# Nanobody mutations against a cold shock domain-containing protein

The target was a cold shock domain-containing protein from Vibrionaceae.

Target sequence: MANHRGYITVYEPLKGIGFIRRDRGKDVFLHYSNLDCPEESIIPGAYVTFELKDTPKGPRAEKIQVIGSID

Starting nanobody, numbered sequentially along the chain: QVQLQESGGGLVQAGGSLRLSCAASGSVDVILAEDWDRQAPGKQRELVATITDDGITNYADSVKGRFTISRDNAKNTVYLQMNSLKPEDTAVYYCNAIAYNDGDRYGNYWGQGTQVTVSS

Modelled complex:
Amino acid sequence: MANHRGYITVYEPLKGIGFIRRDRGKDVFLHYSNLDCPEESIIPGAYVTFELKDTPKGPRAEKIQVIGSID
Amino acid sequence: QVQLQESGGGLVQAGGSLRLSCAASGSVDVILAEDWDRQAPGKQRELVATITDDGITNYADSVKGRFTISRDNAKNTVYLQMNSLKPEDTAVYYCNAIAYNDGDRYGNYWGQGTQVTVSS
Repeated sequence: MANHRGYITVYEPLKGIGFIRRDRGKDVFLHYSNLDCPEESIIPGAYVTFELKDTPKGPRAEKIQVIGSID
Repeated sequence: QVQLQESGGGLVQAGGSLRLSCAASGSVDVILAEDWDRQAPGKQRELVATITDDGITNYADSVKGRFTISRDNAKNTVYLQMNSLKPEDTAVYYCNAIAYNDGDRYGNYWGQGTQVTVSS
């Protein structure tokens, strides 16, 4: 059960990167290697759960799973 | 704020090589990824190569094996080594950085572009 939730604002499949927006705080960086779900499910508006990792360059998401969509 | 300056474009014969440089300045410590895009006349801008802050690279199929993206962290500069150039590589090449802005959001920061022309 993940401690953090947000929705995908962007995902660039050729780059393997995207961002998760939360109710509060900095956008969370997403890299495809940290997905625990099919990459094709990572689309703008998808709701995700994730573990948050603080890094010197900012927050990053790990163990990312899709739980729904805001559309 | 991140500012980018490309250099190294020019005219080259097919089969030749060029190295593009993208020097970053400003808030470079918040850069998460950099990429090279290109746009040929009458075509949409397309991704050429990308490199993450931890060194993971990806390439468009059309340039794999010919182009290499790299970064010199001491100089805050990303390079695109272009070998075995073809006329279809002719385009304006743009550097882009993906970085946090001054708030809680990310942004894309673009250079002004550098022309690469490959003659047959």

All structures and binding outcomes here came from prediction, not measurement.

## Design 1

Val28Trp + Asp35Trp + Tyr106Asp was predicted to weaken binding greatly relative to the starting nanobody. In CDR1, Val28 had only grazed target Lys57, but Asp35 had formed a salt bridge with target Lys15. In CDR3, Tyr106 had rested against target Val10, Phe19 and Asp27. The variant could not be placed reliably, perhaps because it removed the salt bridge and brought a carboxylate near target Asp27.

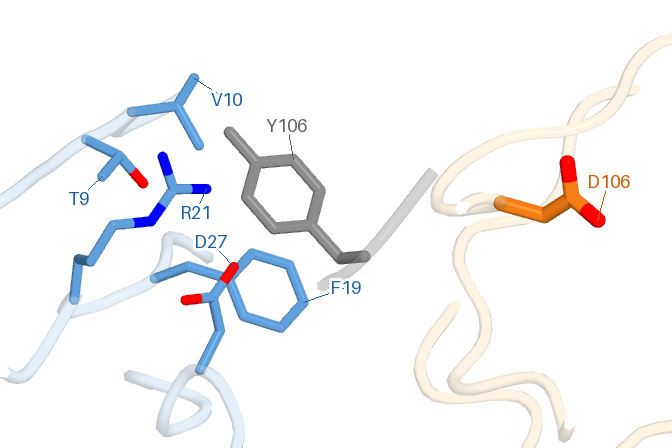
Tyr106Asp overlaid on the earlier pose near target Val10, Phe19 and Asp27, with the old side chain gray, the new one orange and target residues blue. Dashes in these pictures mark polar contacts in a single prediction; the text follows the consensus of the predictions, so the two can differ.

## Design 2

Asn58Lys + Asp104Gly was computed to be favorable and became the running best. At CDR2 position 58, the longer lysine hydrogen-bonded to the backbone of target Leu14 instead of Lys15. In CDR3, Gly104 gave up packing against target Gly25 and Lys26 but kept the main-chain hydrogen bond with Asp27, which needed no side chain. Binder Asn96 and Tyr106 gained hydrogen bonds to target Lys15 and Glu12, respectively. Neither mutation was tested alone.

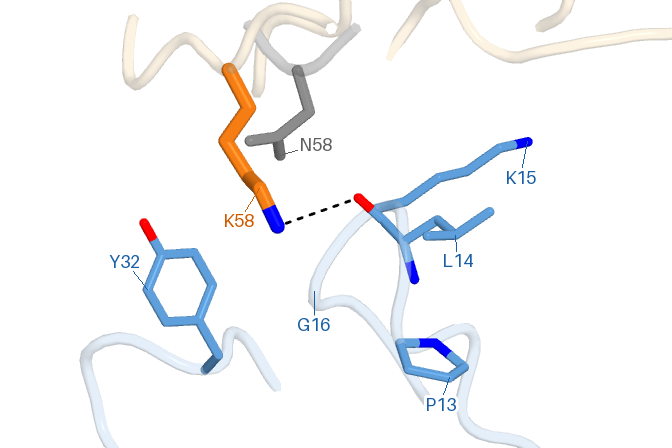
Asn58Lys beside target Leu14, Lys15 and Tyr32.

## Design 3

Asp29Gln + Ile98Arg + Tyr100Pro was far less likely to bind than the running best, by the model. In CDR3, Ile98 and Tyr100 had both leaned on target Phe19, and Tyr100 had hydrogen-bonded to the target backbone at Asp27 and Pro59. No dependable pose emerged. Adding a charge and removing an aromatic ring plausibly spoiled this hydrophobic contact.

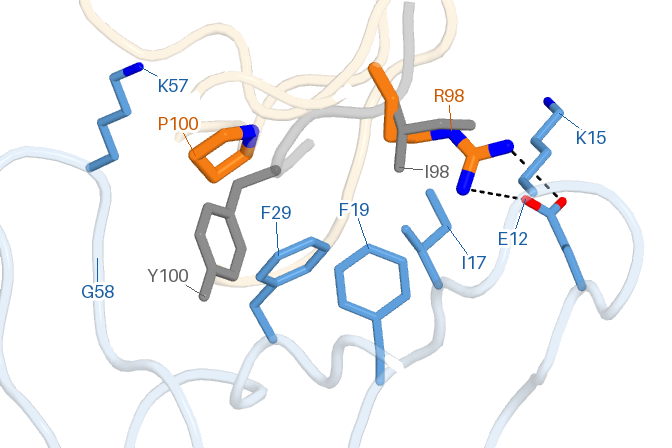
Tyr100Pro and Ile98Arg with target Ile17, Phe19 and Phe29.

## Design 4

Asp29Glu + Asp35Gly + Gly104Ser was expected to be a weaker binder. Binder Glu29 stayed peripheral, and Ser104 added packing against target Lys26. Gly35, however, lost both the packing and the salt bridge with target Lys15, and binder Tyr106 lost its hydrogen bond to target Glu12. The missing charge pair seemed the likeliest cost.

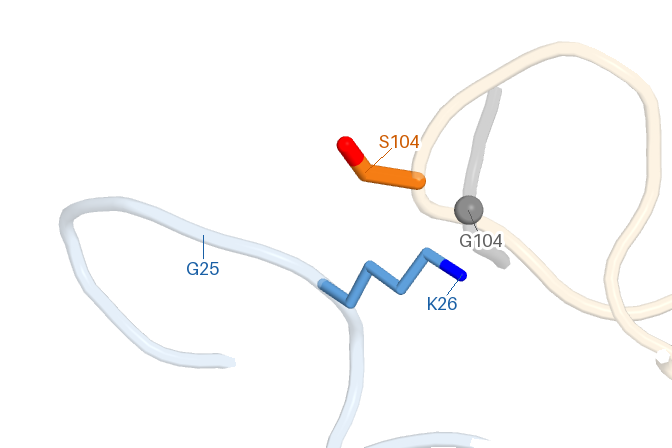
Gly104Ser next to target Gly25 and Lys26.

## Design 5

Tyr100Asn + Tyr106Trp + Asn108Ile, all in CDR3, was computed to be strongly unfavorable. With no trustworthy pose, only the old contacts offered clues. Asparagine was probably too small to replace the Tyr100 ring against target Phe19, Lys26 and Asp27, while tryptophan may not have reproduced the hydrogen bond from Tyr106 to target Glu12. Binder Asn108 had made little contact.

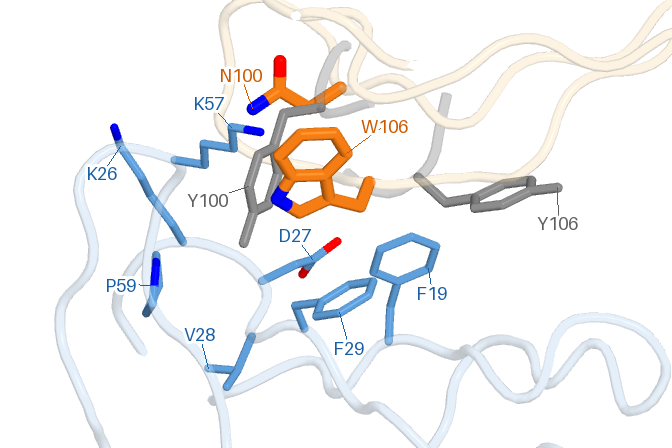
Tyr106Trp and Tyr100Asn with target Phe19, Lys26 and Asp27.

## Design 6

Asp29Gly + Tyr100Val + Tyr106Arg was predicted to weaken binding. Its placement on the target was uncertain. Both binder tyrosines on target Phe19 had again been replaced, and valine, though hydrophobic, lacked the reach and hydroxyl of Tyr100, which may have contributed.

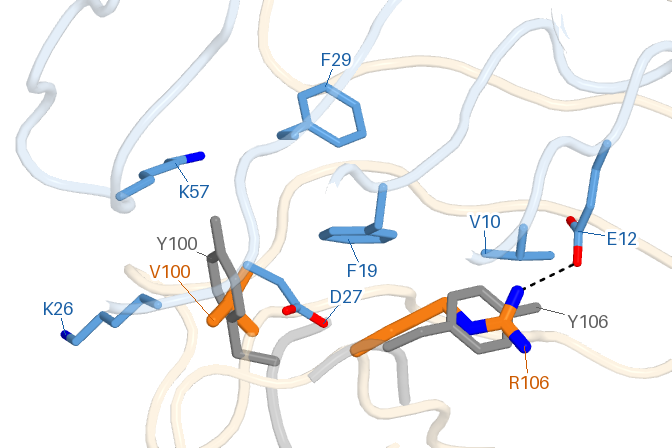
Tyr100Val and Tyr106Arg near target Glu12, Phe19 and Asp27.

## Design 7

Asp53Tyr + Asn96Leu made the nanobody less likely to bind, by the model. Asp53 in CDR2 had packed against target Lys57 and paired with Arg60, and Asn96 in CDR3 had hydrogen-bonded to target Lys15. A leucine side chain could not supply that bond, a possible cause, but the new pose was too uncertain to interpret.

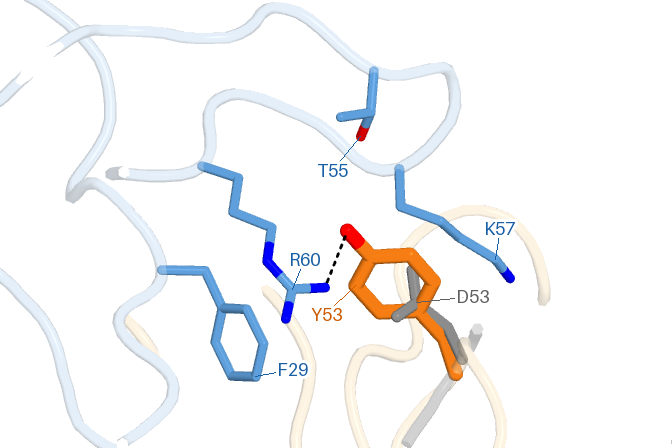
Asp53Tyr with target Phe29, Lys57 and Arg60.

## Design 8

Val28Thr + Asp29Tyr was computed to be unfavorable. Both CDR1 residues had brushed target Lys57, and neither replacement made steady contact. Binder Val30 now leaned on that lysine, but Ile31 lost its backbone hydrogen bond to it, suggesting that peripheral residues could matter through loop shape.

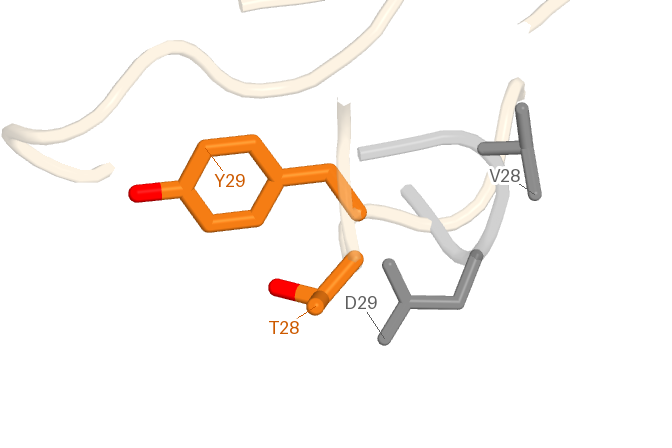
Val28Thr and Asp29Tyr, with the old binder overlaid on the new pose and no target residue close enough to draw.

## Design 9

With Leu32Ile + Lys58Asn, the nanobody was expected to be a weaker binder. Ile32 in CDR1 still lay against target Phe19 and Phe29, but Asn58 lost the hydrogen bond to the backbone of target Leu14. Binder Asp35 and Tyr100 also lost packing against target Lys15 and Lys26, respectively. Either the shorter reach at 58 or the altered branching at 32 could have been responsible.

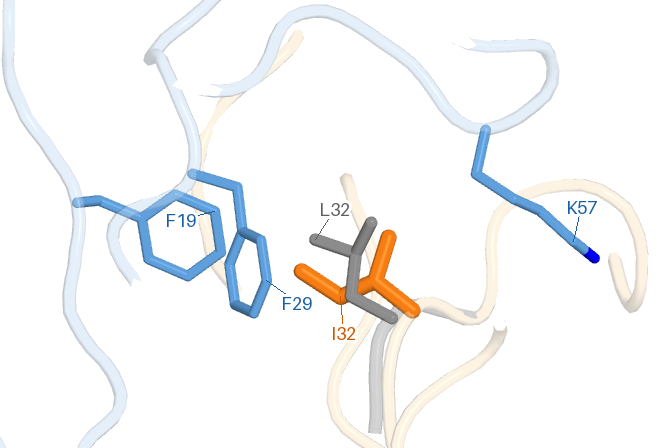
Leu32Ile beside target Phe19, Phe29 and Lys57.

## Design 10

Asp29Ser + Thr52Ile + Tyr106Pro was predicted to strengthen binding and replaced design 2 as the running best. In CDR2, Thr52 had scarcely reached target His31, whereas Ile52 packed against target Ile17, Phe29 and His31. Pro106 sat against target Phe19 and Asp27, giving up Val10 and Glu12, while binder Ser29 remained marginal. The added hydrophobic contact may have outweighed the polar losses, which included the salt bridge from binder Asp53 to target Arg60.

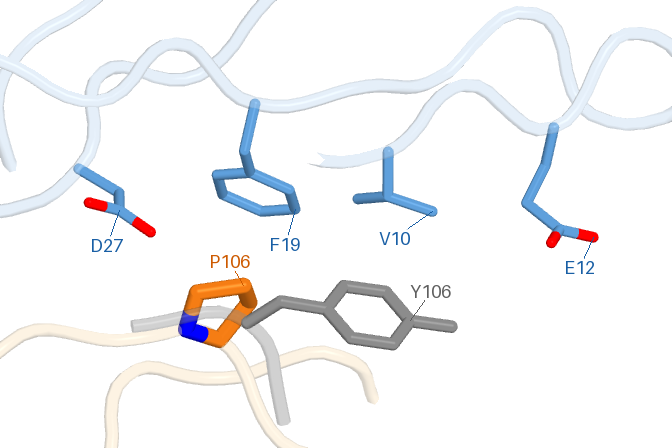
Tyr106Pro with target Val10, Glu12, Phe19 and Asp27.

## Design 11

Ile52Thr + Lys58Asn + Pro106Tyr was expected to be a much weaker binder. These reversions removed the hydrophobic packing of binder Ile52, along with the contacts Lys58 by then made with target Lys15, Tyr32 and the Pro13 backbone. Tyr106 regained target Val10 and polar contacts returned elsewhere, apparently without making up the difference.

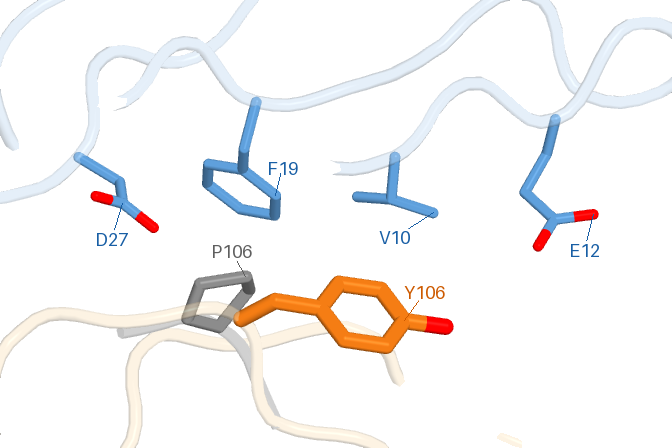
Pro106Tyr with target Val10, Glu12, Phe19 and Asp27.

## Design 12

Asp54Thr + Arg105Pro was computed to be highly unfavorable. Thr54 in CDR2 lost the salt bridge to target Arg60. In CDR3, Pro105 relieved a like-charge pairing with target Arg21 but forfeited packing there, a salt bridge to target Asp27 and a hydrogen bond to the Gly25 backbone. Binder Ile52 and Tyr100 also slipped off target Phe29 and Phe19, respectively, so the damage probably extended beyond the charge pairs.

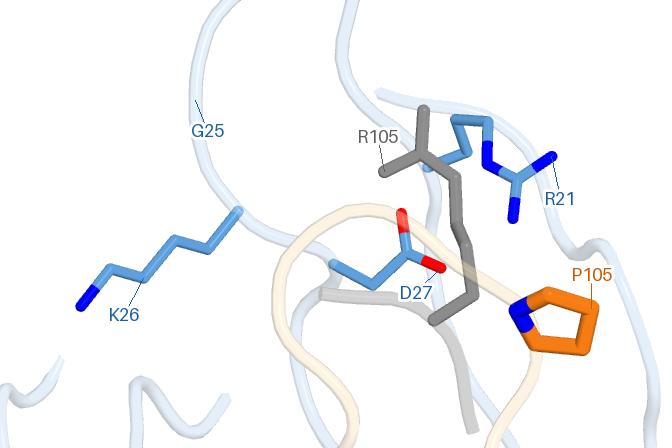
Arg105Pro near target Arg21, Gly25 and Asp27.

## Design 13

Asp53Tyr + Ile56Ser was more likely to bind, by the model, and became the running best. Tyr53 kept contact with target Lys57, reached Phe29 and hydrogen-bonded to Arg60, a mixed surface suited to a ring bearing a hydroxyl. Ser56 in CDR2 largely withdrew from target His31, while binder Ile31 recovered its backbone hydrogen bond to target Lys57. Design 7 had also carried Tyr53, so its setback may have reflected Asn96Leu or the earlier background.

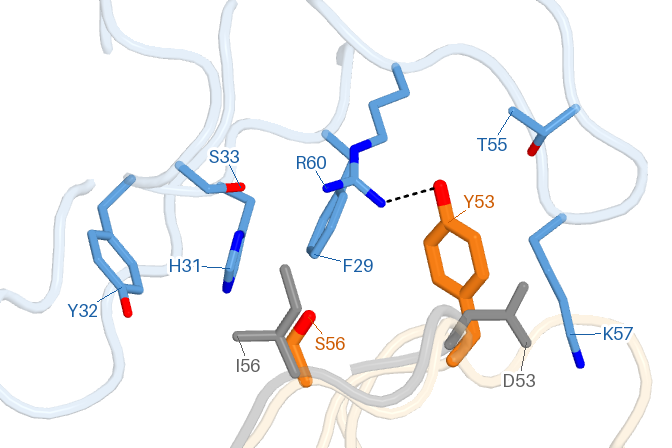
Asp53Tyr and Ile56Ser with target Phe29, His31, Lys57 and Arg60.

## Design 14

Ser29Ile + Asp54Tyr was predicted to weaken binding sharply. The backbone of Ser29 had hydrogen-bonded to target Lys57, and Asp54 had paired with target Arg60. No reliable complex was obtained, but as in design 12, losing the negative charge at binder position 54 was a plausible cause.

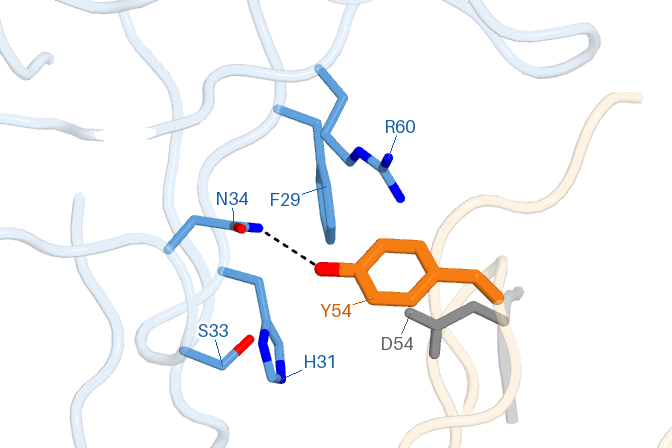
Asp54Tyr near target His31, Ser33 and Arg60.

## Design 15

Ile98Thr + Gly103Asp was computed to be favorable and was carried forward as the running best. Thr98, smaller but still branched, kept contact with target Phe19 and added Ile17, which binder Ile52 released. Binder Asn96 regained its hydrogen bond to target Lys15. CDR3 position 103 had no steady partner before or after, so the contacts did not explain any role it played.

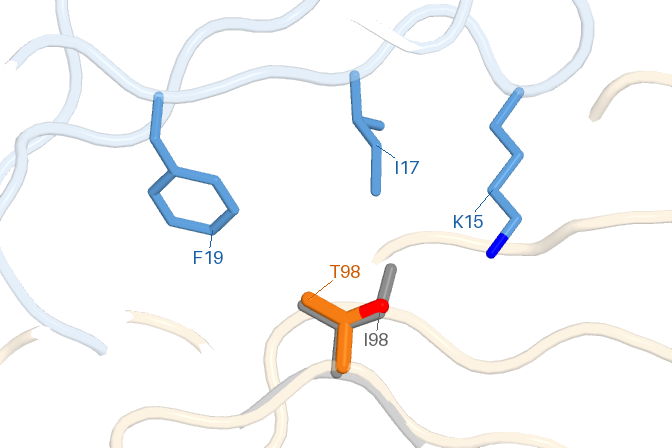
Ile98Thr beside target Lys15, Ile17 and Phe19.

## Design 16

Ser56Leu + Pro106Lys left the nanobody less likely to bind, by the model. Leu56 restored packing against target His31, and binder Tyr100 gained a hydrogen bond to the backbone of target Pro59. Lys106 kept contact with target Phe19 but lost Asp27. These contacts did not clearly explain the result, though losing proline's rigidity may have mattered.

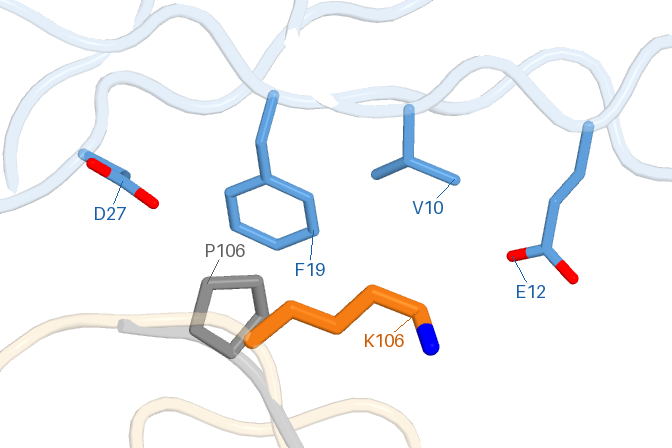
Pro106Lys with target Val10, Glu12, Phe19 and Asp27.

## The final design and what the target favored

Design 15 was the overall best and was expected to be a much stronger binder than the start. It carried Asp29Ser + Thr52Ile + Asp53Tyr + Ile56Ser + Asn58Lys + Ile98Thr + Gly103Asp + Asp104Gly + Tyr106Pro.

Final sequence: QVQLQESGGGLVQAGGSLRLSCAASGSVSVILAEDWDRQAPGKQRELVATIIYDGSTKYADSVKGRFTISRDNAKNTVYLQMNSLKPEDTAVYYCNATAYNDDGRPGNYWGQGTQVTVSS

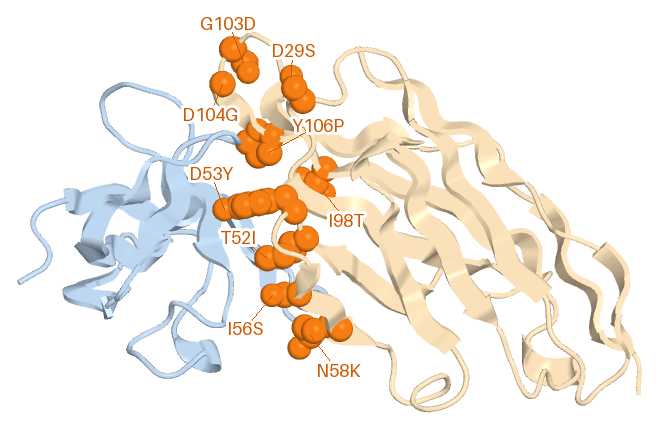
The final complex, with the target pale blue, the binder pale orange and side chains that differ from the start as orange spheres.

Because mutations came in groups, preferences at single positions remained inferences. The predictions favored uncharged packing over target Ile17, Phe19 and Phe29, supplied by the binder's aliphatic Leu32 and Ile52, aromatic Tyr53 and Tyr100, and compact Thr98 and Pro106.

Around that patch they favored polar partners: binder Asp35 and Asn96 for target Lys15, acidic Asp54 for target Arg60, and a long Lys58 reaching target Tyr32. Main-chain hydrogen bonds tied binder Ser29 and Ile31 to target Lys57, and binder Gly104 to target Asp27.

On the binder, the predictions argued against removing the acids at 35 and 54, replacing Tyr100, shortening Lys58 to asparagine, or placing a charge at 106 or proline at 105.